User: The target is a dockerin type I domain-containing protein from Ruegeria.

Target sequence: MPDGIFSGELEIVKSYDIDSYKVSSLDALQILRIAVGLDPTFGPATPENLIAADLNQDGIVSSMDALIVLRNAVGLPTEYPARWVFLDAETDLSAISETNVRYVSGTQVTVTDGEFATEMTSILLGNIEVI

Starting nanobody: QVQLQESGGGLVQAGGSLRLSCTTSGLNLEESVLSWFRQAPGEEREFVGAIIWLAGLTDYADSVKGRFTISRDNAKNTFYLQMNSLKTEDTAVYYCAADTYDPDDPGKKVVYWGQGTQVTVSS

Co-folded model of the target and the binder:
Amino acid sequence: MPDGIFSGELEIVKSYDIDSYKVSSLDALQILRIAVGLDPTFGPATPENLIAADLNQDGIVSSMDALIVLRNAVGLPTEYPARWVFLDAETDLSAISETNVRYVSGTQVTVTDGEFATEMTSILLGNIEVI
Amino acid sequence: QVQLQESGGGLVQAGGSLRLSCTTSGLNLEESVLSWFRQAPGEEREFVGAIIWLAGLTDYADSVKGRFTISRDNAKNTFYLQMNSLKTEDTAVYYCAADTYDPDDPGKKVVYWGQGTQVTVSS
Repeated sequence: MPDGIFSGELEIVKSYDIDSYKVSSLDALQILRIAVGLDPTFGPATPENLIAADLNQDGIVSSMDALIVLRNAVGLPTEYPARWVFLDAETDLSAISETNVRYVSGTQVTVTDGEFATEMTSILLGNIEVI
Repeated sequence: QVQLQESGGGLVQAGGSLRLSCTTSGLNLEESVLSWFRQAPGEEREFVGAIIWLAGLTDYADSVKGRFTISRDNAKNTFYLQMNSLKTEDTAVYYCAADTYDPDDPGKKVVYWGQGTQVTVSS
């Protein structure tokens, strides 16, 4: 690593969706549709939708993710709570598919001579509805 | 118009069985998640179980898992709650609910509720 200032603050800017969130049982329906090869009812899944649908982060959208979201929505215990992930806003998502949900979370920044701010996309795992 | 109607409630002895039905009309079941909830007097409404209609995928509250089973009949637009090994603490009004989209506004999420059916488990 180059020598430099190692202190810095990373400000996370959400892309907009719903603030602080609720998943609903309808999100489980949408994830199940993806898992069985159908489009969501609102149209073809975006890469962001596919990332949000993979709650256990095993790289595949499956009926297990639909059950996990259903448990979140109805307040049952789960090892995979709905939670935020953050990506660099410029991340290339073009290779994402329902059977290849691979992405790099976070971003790399170089801090020299002070503070740096970058833009990130926020995705709530379990919430695939779009504003 | 969307309607949900529960039936099959009644009085049953502990250890017995009862089957509730919820007949639906006016909604797109393949775009719906259907649930059973229950409410005892003075208590908050409690989730019992749900079915994602498209594939018949079910899940249950821990308190009823292994004793209660949800099933569906596509031809009758009806889903069921089979309650076995009933306990006095299962006594409640049971409601069916549908999380779905408004038939008159397909992008709008709505929840529809039935009127409830009483289940009483006597010792």

Reply: All structures and binding outcomes here are computed predictions, not measurements.

User: Numbering sequentially along each chain, what do glycine in place of the binder's Ser32 and alanine in place of Asp59 do?

Reply: Together they are expected to hurt. Ser32 only grazes target Leu29, while Asp59 meets target Leu67 and forms a salt bridge with Arg71. Losing that bridge may matter, but the candidate cannot be placed reliably, and neither mutation is isolated.

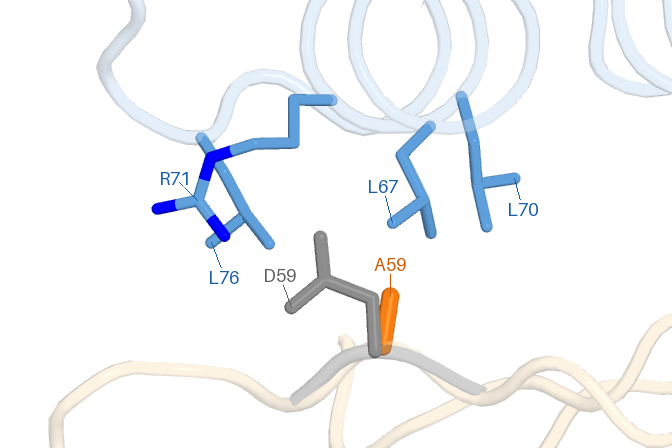
Alanine in place of Asp59, overlaid on the parent's pose near target Leu67 and Arg71, with the old side chain gray, the new orange and target residues blue. Here and below, any dashes link polar atoms that lie close in one sampled model; only those that persist from model to model count as bonds in the text.

User: What about lysine in place of Leu57?

Reply: Little change is expected, so leucine stays. The side chain trades target Leu67 for Leu32, perhaps exchanging one nonpolar contact for a comparable one.

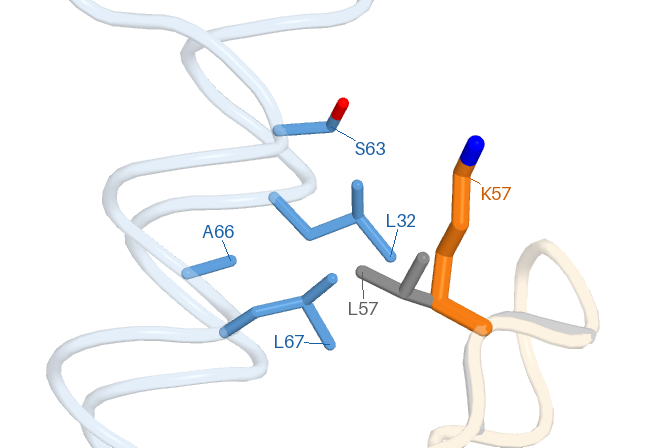
Lysine in place of Leu57, near target Leu32 and Leu67.

User: And valine in place of Glu31, with methionine in place of Ile52?

Reply: The pair is predicted to be neutral and is dropped. Valine keeps glutamate's contact with target Thr41. Methionine retains target Ala28 and Leu32 but exchanges Leu29 and Leu70 for Ala66, while binder Leu54 gains target Leu32. The packing seems merely redistributed.

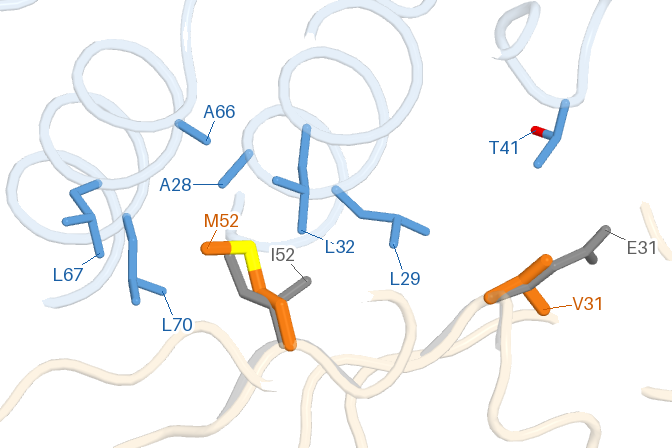
Methionine at 52 and valine at 31, with target Ala28, Leu32 and Thr41.

User: How does alanine in place of Val33 fare?

Reply: It is expected to hurt. Valine rests against target Ser25, and the smaller alanine may leave a gap, though the candidate's placement is too uncertain to tell.

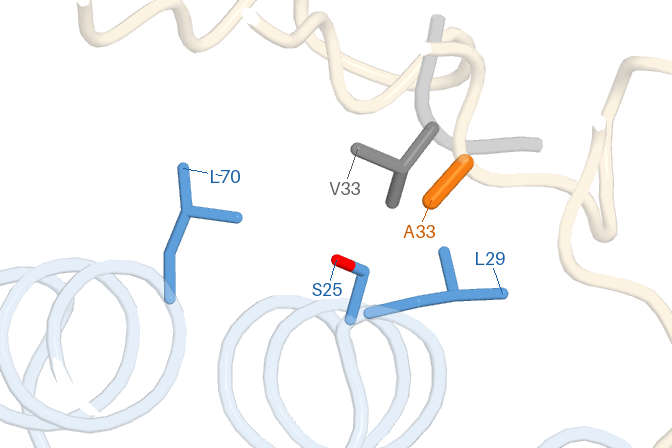
Alanine in place of Val33, near target Ser25 and Leu29.

User: Tryptophan in place of Ile52, plus tyrosine in place of Lys109?

Reply: This combination is expected to hurt. Ile52 sits among target Ala28, Leu29, Leu32 and Leu70, and Lys109 against target Leu26 and Glu129. Tryptophan might be too bulky, but no dependable complex emerges, and either mutation could be responsible.

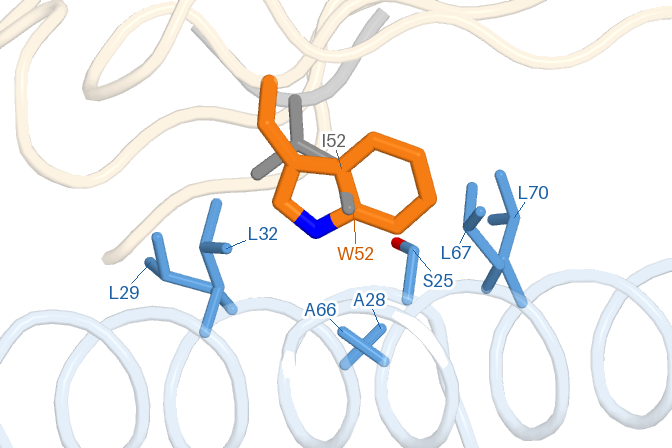
Tryptophan in place of Ile52, among target Ala28, Leu29, Leu32 and Leu70.

User: What about leucine in place of both Glu31 and Asp59?

Reply: Predicted binding holds steady, and the parent sequence stays. Leu31 only brushes the target, including glutamate's partner Thr41. Leu59 gives up the salt bridge and lies against target Leu70, Arg71 and Leu76, while binder Ala50 loses target Leu70. New hydrophobic contact may offset the losses.

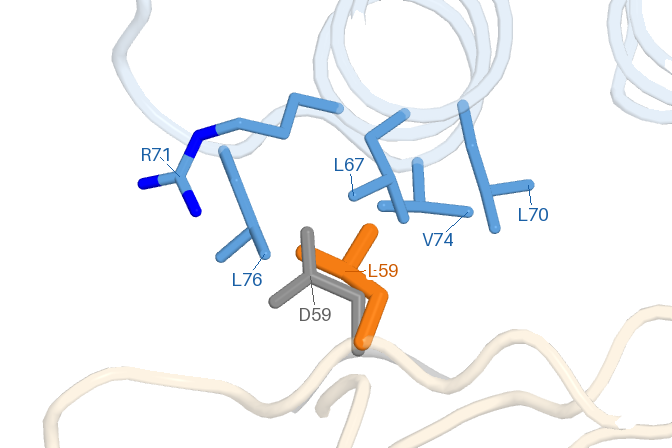
Leucine in place of Asp59, near target Leu70, Arg71 and Leu76.

User: Serine in place of Thr58?

Reply: No real difference is expected, so threonine remains. Both residues scarcely reach target Leu67, suggesting that threonine's extra methyl contributes little.

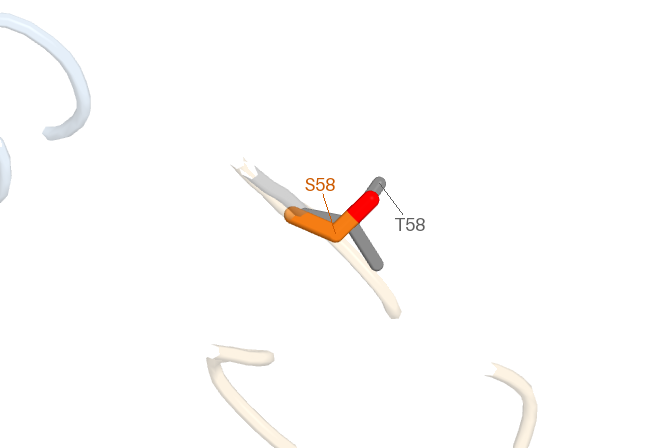
Serine in place of Thr58, with no target residue close enough to draw.

User: Phenylalanine in place of Leu54?

Reply: This is expected to help, and the candidate becomes the parent sequence. Leucine contacts target Arg33, whereas phenylalanine also reaches Leu29, Leu32 and Val36. Its broad ring probably covers more of this largely hydrophobic helix face. Elsewhere, binder Val33 gains target Leu29, binder Leu57 gains target Leu32, and binder Lys109 hydrogen-bonds to target Ser24.

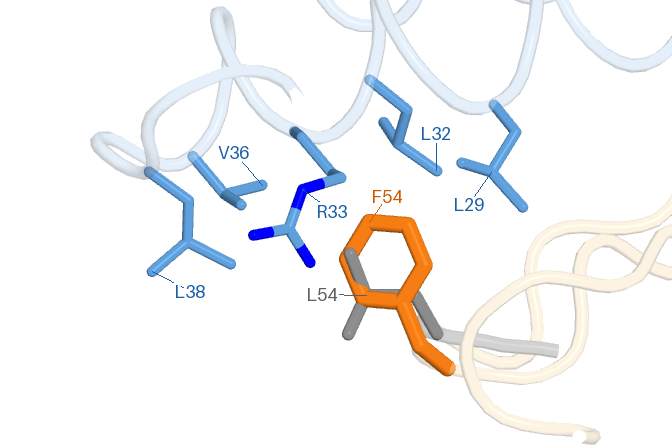
Phenylalanine in place of Leu54, with target Leu29, Leu32, Arg33 and Val36.

User: What do isoleucine in place of Val33 and leucine in place of Ala50 do?

Reply: They are expected to hurt badly. In the parent sequence, Val33 meets target Ser25 and Leu29, and Ala50 meets target Leu70. Enlarging both may overcrowd the interface, although there is no trustworthy arrangement to inspect.

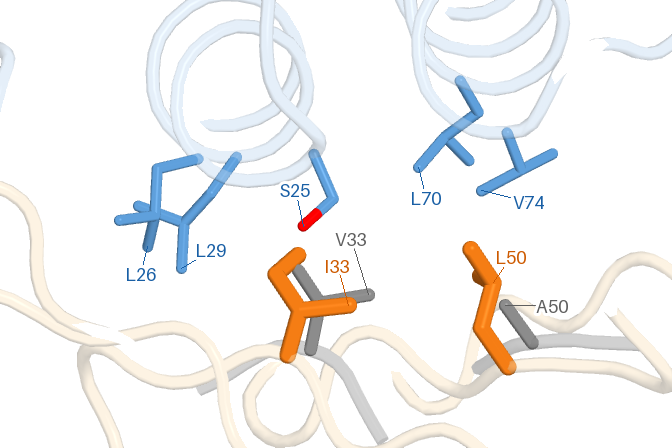
Isoleucine at 33 and leucine at 50, near target Ser25, Leu29 and Leu70.

User: Valine in place of Ile52, with phenylalanine in place of Leu57?

Reply: The prediction is essentially unchanged, and neither is kept. The shorter valine holds target Leu29 and Leu32 but loses Ala28. Phenylalanine touches the same target Leu32 and Leu67 as leucine, so its ring finds no new partner. Binder Phe54 also loses target Val36.

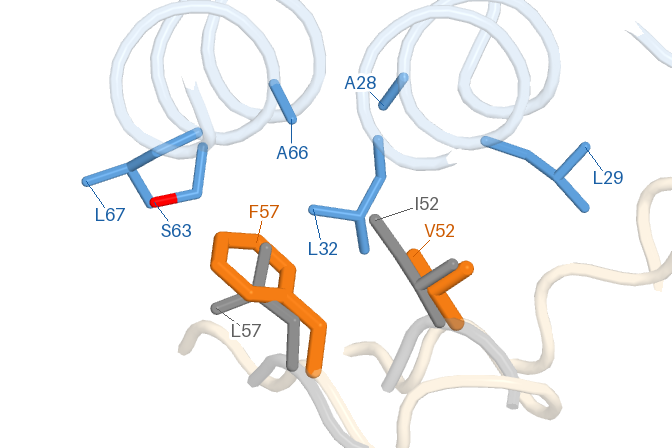
Phenylalanine at 57 and valine at 52, near target Leu29, Leu32 and Leu67.

User: How about asparagine in place of Asp59 and threonine in place of Val111?

Reply: Together they are expected to help, and both join the parent sequence. Asparagine replaces the salt bridge to target Arg71 with a hydrogen bond, keeps Leu67 and adds Leu70. A neutral amide may suit these leucines better than a charge. Position 111 has no steady target contact before or after, but its contribution cannot be excluded.

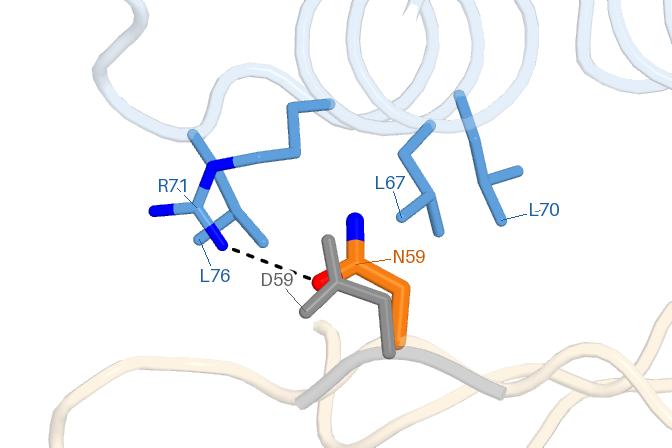
Asparagine in place of Asp59, with target Leu67, Leu70 and Arg71.

User: Phenylalanine in place of Ala50, plus valine in place of Ala55?

Reply: That pair is expected to hurt greatly. Phe50 keeps target Leu70 and adds Ser25 and Val74, while position 55 still touches target Leu32. However, binder Asn59 stops resting against target Arg71. The added bulk may disturb the neighboring fit despite making new contacts.

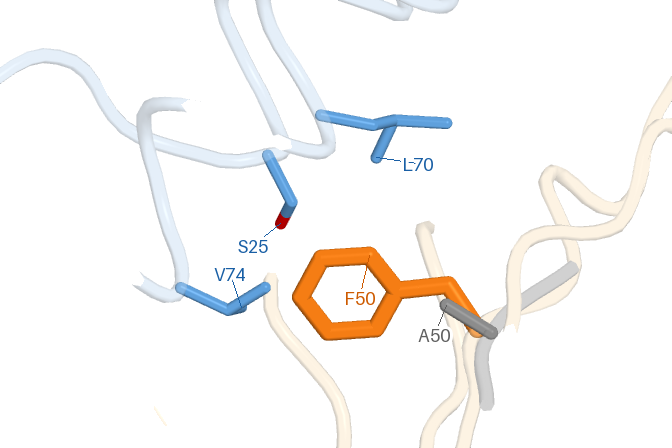
Phenylalanine in place of Ala50, near target Ser25, Leu70 and Val74.

User: Arginine in place of Val33?

Reply: It is expected to hurt severely. Valine nestles against target Ser25 and Leu29, but arginine only skims Ser25 and Leu26, and the nanobody shifts. Despite gains elsewhere, binder Phe47 loses target Val74 and Leu76, and binder Ala50 loses target Leu70. A long, charged side chain apparently does not fit here.

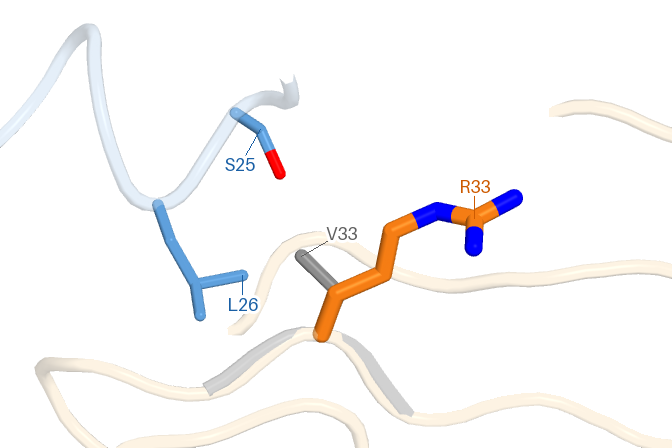
Arginine in place of Val33 near target Ser25 and Leu26, with the old binder overlaid on the new pose.

User: What about tyrosine in place of Ile52 and arginine in place of Leu57?

Reply: These are expected to help, and both are carried forward. Tyrosine preserves the contacts with target Ala28, Leu29 and Leu32. Arginine keeps target Leu32 and trades Leu67 for a hydrogen bond to Ser63, plausibly using both its nonpolar stem and polar tip.

Binder Phe54 gains target Leu38, binder Tyr101 gains target Val130, and binder Lys109 hydrogen-bonds to target Asn127. Meanwhile, binder Ala50 and Asn59 lose target Leu70 and Arg71, respectively. Neither mutation can be credited alone.

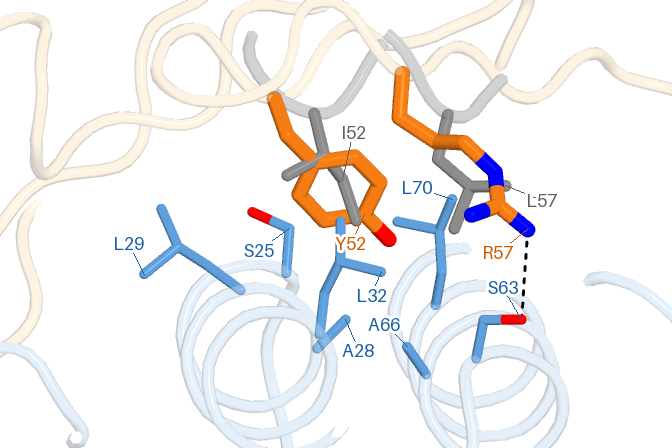
Tyrosine at 52 and arginine at 57, with target Ala28, Leu29, Leu32 and Ser63.

User: And isoleucine in place of Tyr52, with proline in place of Lys109?

Reply: This candidate's mutations are expected to hurt substantially. Isoleucine touches the same residues as tyrosine. Proline, however, hardly reaches target Leu26, which lysine lies against, and forfeits a salt bridge to target Asp27 and the hydrogen bond to Asn127. Those losses are a plausible cause, though other contacts rearrange and proline is not examined alone.

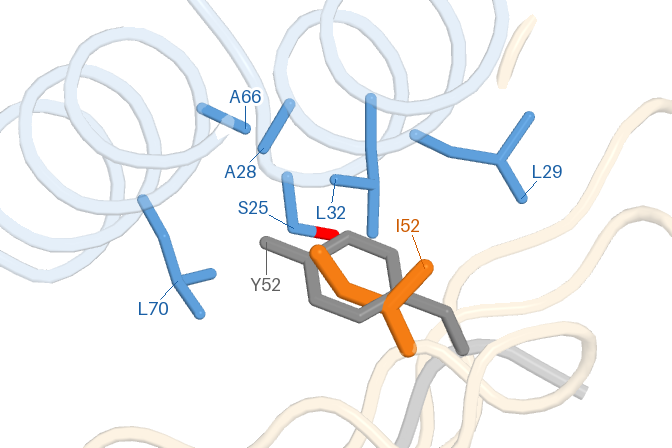
Isoleucine in place of Tyr52, near target Ala28, Leu29 and Leu32.

User: Lysine in place of Asn59, with valine in place of Tyr101?

Reply: They are expected to hurt a great deal. Asn59 contacts target Leu67 and Leu70, while Tyr101 meets target Leu26 and Val130 and hydrogen-bonds to Gln30. Valine's side chain cannot make that bond, and lysine might repel target Arg71, but without a reliable complex both explanations are tentative.

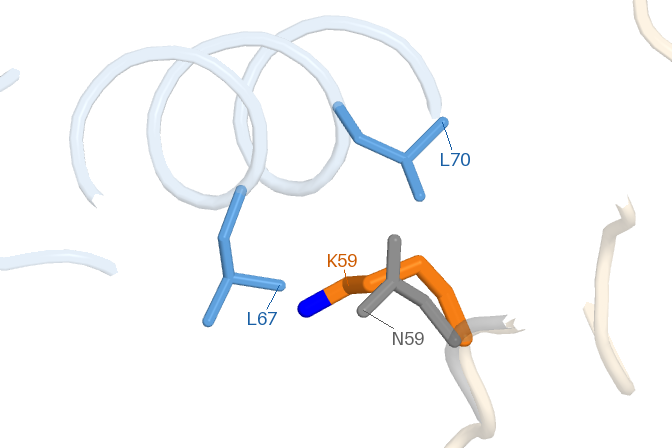
Lysine in place of Asn59, overlaid on the parent's pose near target Leu67 and Leu70.

User: Which design is best overall?

Reply: The one carrying Tyr52, Phe54, Arg57, Asn59 and Thr111 is predicted to bind far better than the start, with a confidently modelled interface.

Final sequence: QVQLQESGGGLVQAGGSLRLSCTTSGLNLEESVLSWFRQAPGEEREFVGAIYWFAGRTNYADSVKGRFTISRDNAKNTFYLQMNSLKTEDTAVYYCAADTYDPDDPGKKVTYWGQGTQVTVSS

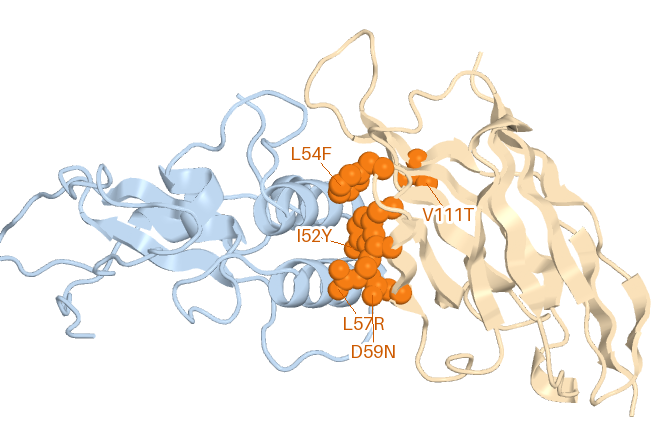
The final complex, with the target pale blue, the binder pale orange and mutated side chains as orange spheres.

User: What does this target want from a binder?

Reply: The predictions favor hydrophobic cover for its leucine-rich helices. The clearest case is phenylalanine at binder position 54, over target Leu29, Leu32 and Arg33. Binder Tyr52 and Arg57 are favored as a pair, combining packing with a hydrogen bond to target Ser63. So are Thr111 and neutral Asn59, the latter beside target Leu67 and Leu70. Binder Phe47 covers target Val74 and Leu76.

Polar partners complete the modelled interface: binder Asp99 and Tyr101 hydrogen-bond to target Ser25 and Gln30, while binder Lys109 and Asp62 form salt bridges with target Asp27 and Arg71, respectively.

The predictions also favor keeping binder Val33, where both alanine and arginine fare worse. Bulk at position 50 and replacement of Tyr101 or Lys109 look best avoided, although that evidence comes only from paired mutations.